Student: The target is profilin-1 from Caenorhabditis elegans: MSGWNAYIDTMTAAAPSIKRCAIVGAADGSVWARTEADNVFKASEEELKTFVALFNDVTQVPAKGADIEGVHYVVPRTEESLIFGKKENTGFFAVKTKSAVLIAVYEGPNEVAAQVRKAVESMQTYLNNAGY

The starting binder is a nanobody: QVQLQESGGGLVQPGGSLRLSCAASGFTFDDYEMYWVRQAPEKGLEWVSTISSSGSYTYYKDSVKGRFTVSRDNAKNTLYLQMNSLKPEDAAQYYCAADIYESGYPDYRGQGTQVTVSS

Where is the site?

Tutor: It spans the target's Val74 to Thr78 stretch, strand residues including Lys86 and Phe93, and helical patches around Pro62 and from Asn110 to Arg117. Numbering is sequential along each chain, without an antibody scheme. All structures and outcomes here are predictions, and real binding may differ.

Student: True or false: compared with the start, E33Y, Y105F and P106L change predicted binding very little.

Tutor: True; both fare equally poorly. Neither the start nor this variant, altered in CDR1 and CDR3, can be placed reliably on the target. The start remains the template, the design we build on.

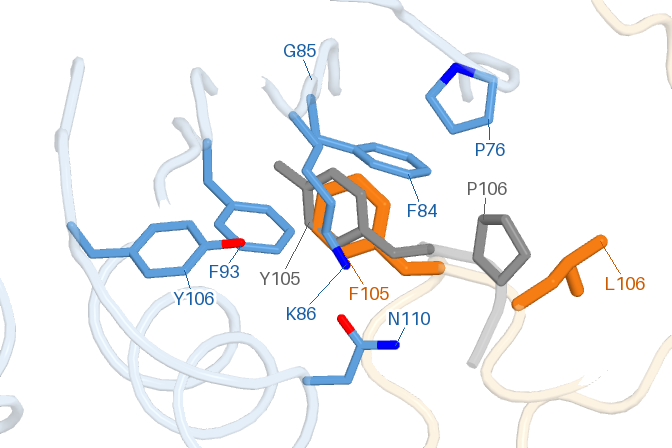
Y105F and P106L near target Pro76, Lys86 and Asn110, with old side chains gray, new ones orange and target residues blue. In every panel, a dashed line is a polar contact in that particular model; the text follows the consensus of the predictions, so the two can differ.

Student: Would the E33Y, D99E, S103T variant be preferred over the template?

Tutor: Yes, it is predicted to bind far better and becomes the template. A defined pose appears: binder Tyr33 rests against target Arg77, binder Glu99 forms a salt bridge with that arginine, and binder Thr103 meets target Phe93, Ala113 and Ala114. Glutamate's longer reach and threonine's extra methyl plausibly help, though neither is tested alone.

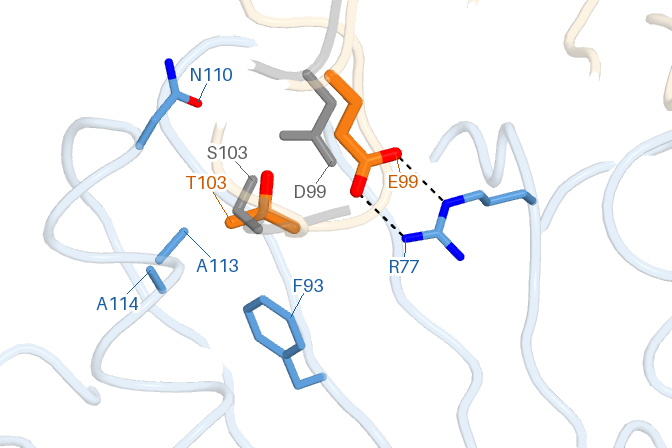
S103T and D99E with target Arg77, Phe93, Ala113 and Ala114.

Student: Do E99D, T103S and P106Y reduce binding?

Tutor: Yes, predicted binding falls sharply, so the template stays. The pose becomes uncertain. Shortening binder residues 99 and 103 may undo their salt bridge and packing, but a bulky replacement for Pro106, which grazes target Pro76, could also interfere.

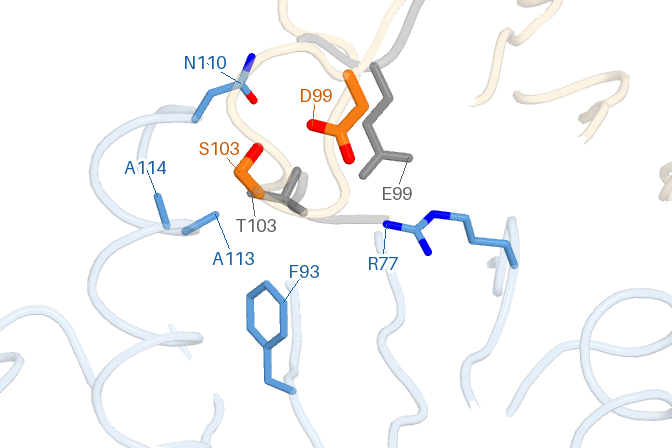
T103S and E99D with target Arg77, Phe93 and Ala114.

Student: Is binding enhanced by E99D, Y101F and T103S?

Tutor: No, it is predicted to be greatly diminished, again without a reliable pose. Phenylalanine lacks the hydroxyl of binder Tyr101, which hydrogen-bonds to target Glu111. Still, the two reversions shared with the previous variant suggest that position 99, 103 or both matter.

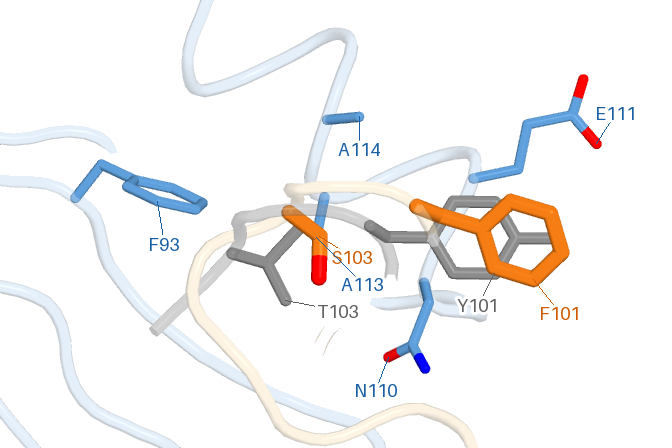
T103S and Y101F with target Phe93, Asn110 and Glu111.

Student: True or false: Y101H with Y105W changes binding very little.

Tutor: False; modelled binding deteriorates, and the template stands. Binder Tyr101 lies against target Asn110 and Glu111, whereas His101 makes no lasting contact. Binder Trp105 keeps the tyrosine's contacts with target Pro76 and Lys86 but loses Val74. Binder Thr103 also leaves target Ala113, and a new hydrogen bond from binder Asp107 to target Asn110 apparently cannot compensate.

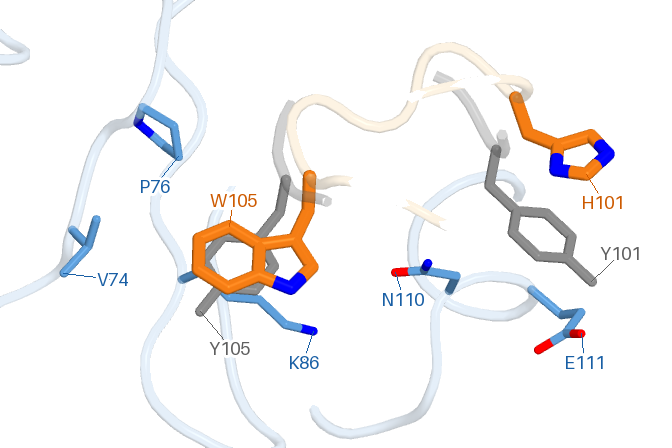
Y105W and Y101H with target Val74, Pro76, Lys86 and Glu111.

Student: Would the Y57R, Y101H, T103V, Y105W variant be preferred?

Tutor: Yes, it is expected to bind slightly better and becomes the template. Binder Val103 keeps threonine's contacts and adds target Asn110; a methyl in place of a hydroxyl may suit that largely nonpolar patch. Binder Trp105 covers target Val74, Pro76 and Lys86. Target Asn110 gains hydrogen bonds with binder Asp107 and the backbones of Trp105 and Pro106.

Binder His101 makes only glancing contacts, and Arg57 in CDR2 just brushes target Thr59. Since the other two substitutions do worse by themselves, T103V, Y57R or both seem to make the difference.

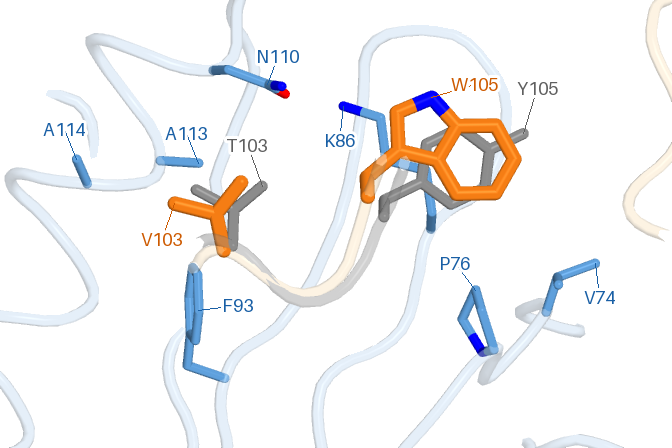
T103V and Y105W with target Pro76, Lys86, Phe93 and Asn110.

Student: Does W105L reduce binding?

Tutor: Yes, the predicted loss is large, so Trp105 stays. Leucine touches target Lys86 and Asn110 but misses Val74 and Pro76. Both backbone hydrogen bonds to Asn110 disappear, and binder Val103 loses target Phe93. The broad ring probably both covers the surface and positions the rest of CDR3.

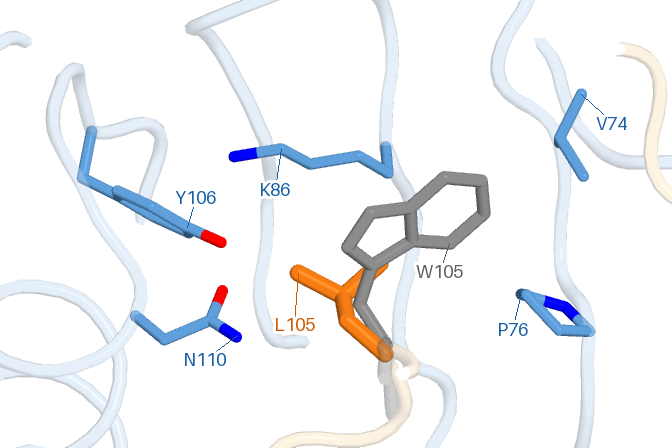
W105L with target Val74, Pro76, Lys86 and Asn110.

Student: Is binding enhanced by Y33W with Q93L?

Tutor: No, computed binding is essentially unaltered, and the template is kept. Either ring at binder position 33 lies against target Arg77, as aromatic faces often do with arginine. Framework position 93 makes no stable contact either way, and contact shifts elsewhere bring no net gain.

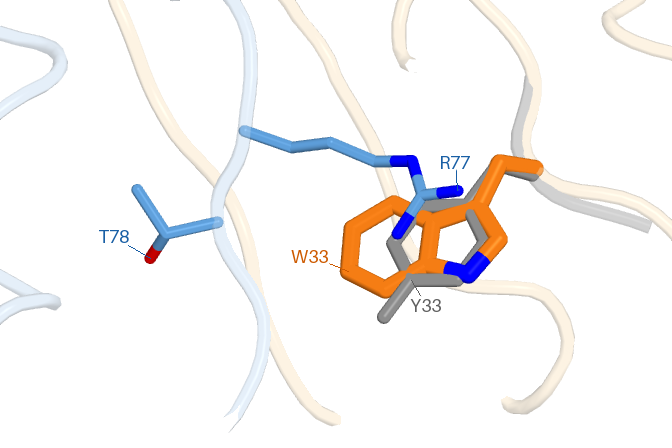
Y33W with target Arg77 and Thr78.

Student: True or false: Y33W with K61A changes binding very little.

Tutor: True, as modelled, so neither is adopted here. Binder Trp33 again meets target Arg77, while trimming framework Lys61 removes a faint contact with target Ala63. Other gains and losses seem to cancel.

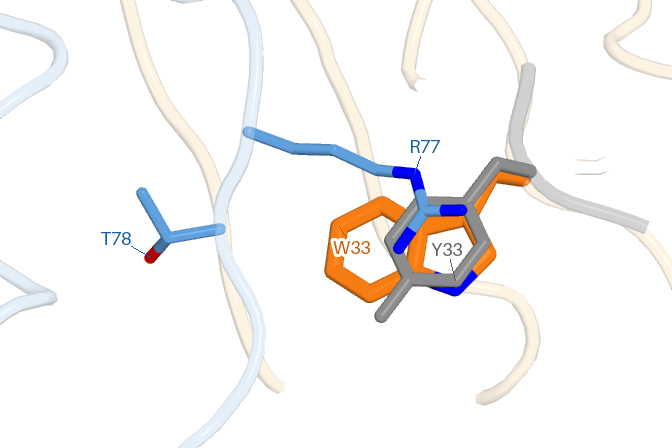
Y33W beside target Arg77 and Thr78.

Student: Would the Y33W, I100E variant be preferred?

Tutor: Yes, it is predicted to bind better and becomes the template. Binder position 33 keeps its contact with target Arg77, and neither isoleucine nor glutamate at CDR3 position 100 steadily touches the target. The earlier neutral Y33W variants hint at a role for I100E, but it is never tried alone, and the contacts do not explain the gain.

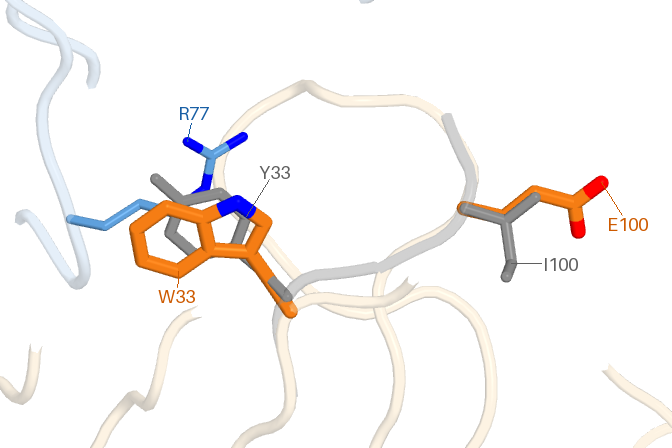
Y33W and I100E with target Arg77.

Student: Does T50S reduce binding?

Tutor: No, predicted binding holds, though the template keeps Thr50. At this CDR2 position, serine preserves the hydrogen bond to the backbone of target Pro76 but loses packing against Arg77, which gains a hydrogen bond from binder Tyr35. Threonine's methyl appears dispensable.

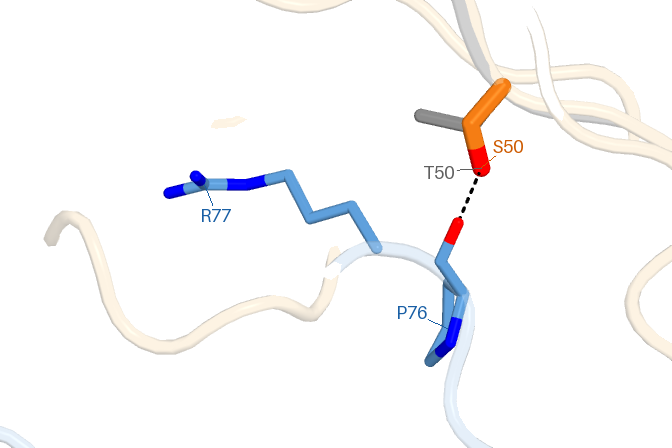
T50S with target Pro76 and Arg77.

Student: Is binding enhanced by A98T with E102D?

Tutor: No, it is slightly diminished in the prediction, so both are dropped. Binder position 98 stays off the interface. Binder Asp102 keeps the backbone hydrogen bond to target Arg117 and adds salt bridges with Arg77 and Arg117, but sits near the target's like-charged Glu79. The binder also loses Asp62's salt bridge to target Lys64 and Pro106's bond to target Asn110. These costs may outweigh the new bridges.

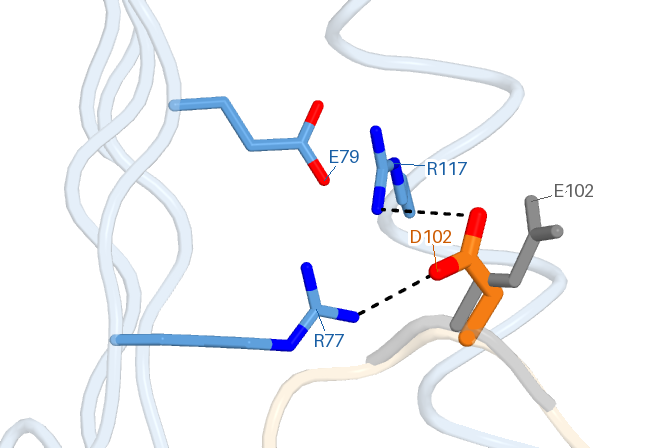
E102D with target Arg77, Glu79 and Arg117.

Student: True or false: S52D with E102D changes binding very little.

Tutor: True; expected binding is about the same, and the template stays. CDR2 position 52 has no persistent contact before or after. Here binder Asp102 simply keeps the backbone bond to target Arg117, so its extra salt bridges look undependable.

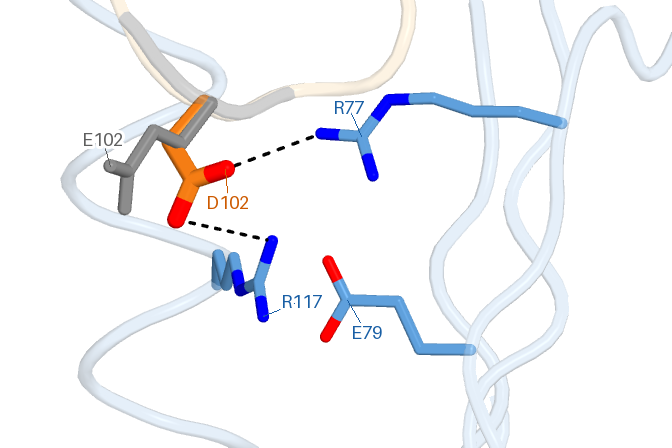
E102D near target Arg77, Glu79 and Arg117.

Student: Would the Y59T, E102W, W105Y variant be preferred?

Tutor: No, the template is predicted to bind far better, and the variant has no trustworthy pose. It removes binder Tyr59's ring from target Thr59, Pro62 and Arg77, replaces an acid with a bulky ring near target Arg117, and shrinks the ring on target Pro76 and Lys86. Blame cannot be assigned, although an earlier template docks with Tyr105.

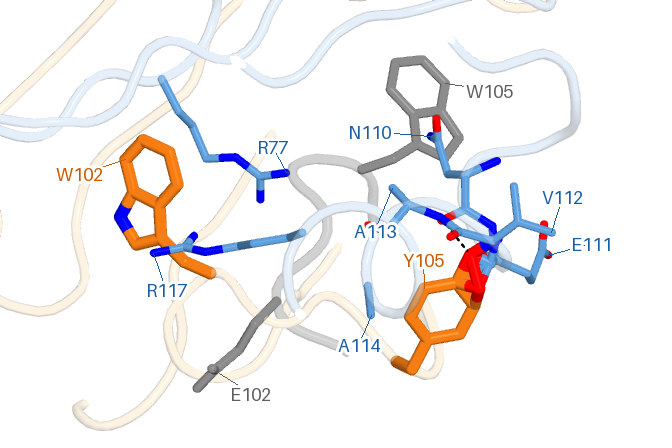
W105Y and E102W, with the old binder laid onto the new pose, near target Arg77, Asn110 and Arg117.

Student: Which design is best overall?

Tutor: The template that gains Y33W and I100E: QVQLQESGGGLVQPGGSLRLSCAASGFTFDDYWMYWVRQAPEKGLEWVSTISSSGSRTYYKDSVKGRFTVSRDNAKNTLYLQMNSLKPEDAAQYYCAAEEHEVGWPDYRGQGTQVTVSS

Relative to the start it carries E33W, Y57R, D99E, I100E, Y101H, S103V and Y105W. It is predicted to bind far better, with a confidently modelled interface.

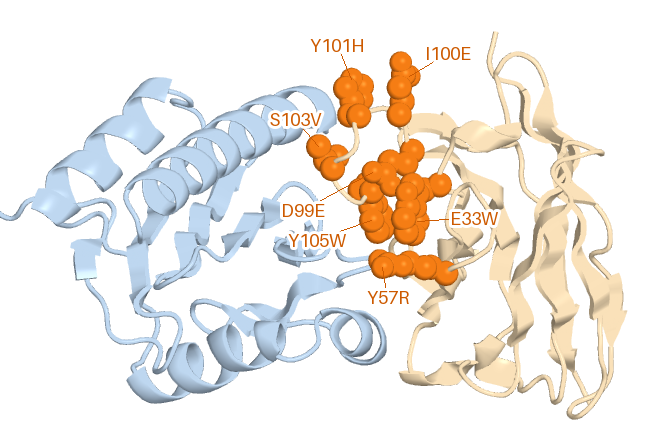
The final complex, with the target pale blue, the binder pale orange and side chains that differ from the start as orange spheres.

Student: What does this target want from a binder?

Tutor: The predictions favor surrounding target Arg77 with an aromatic ring at binder position 33, Glu99 and Tyr59. They favor a small branched residue such as Val103 against target Phe93, Ala113 and Ala114, and Trp105 across target Pro76 and Lys86, with CDR3 hydrogen-bonding to target Asn110. Either threonine or serine suits binder position 50, and framework Trp47 and Asp62 extend the interface. Glu100 accompanies a gain for unclear reasons.

They disfavor leucine at 105, shortening 99 and 103 together, and combining Y59T, E102W and W105Y. Extra salt bridges from position 102 bring no predicted benefit when the acid approaches target Glu79 and other bonds are lost.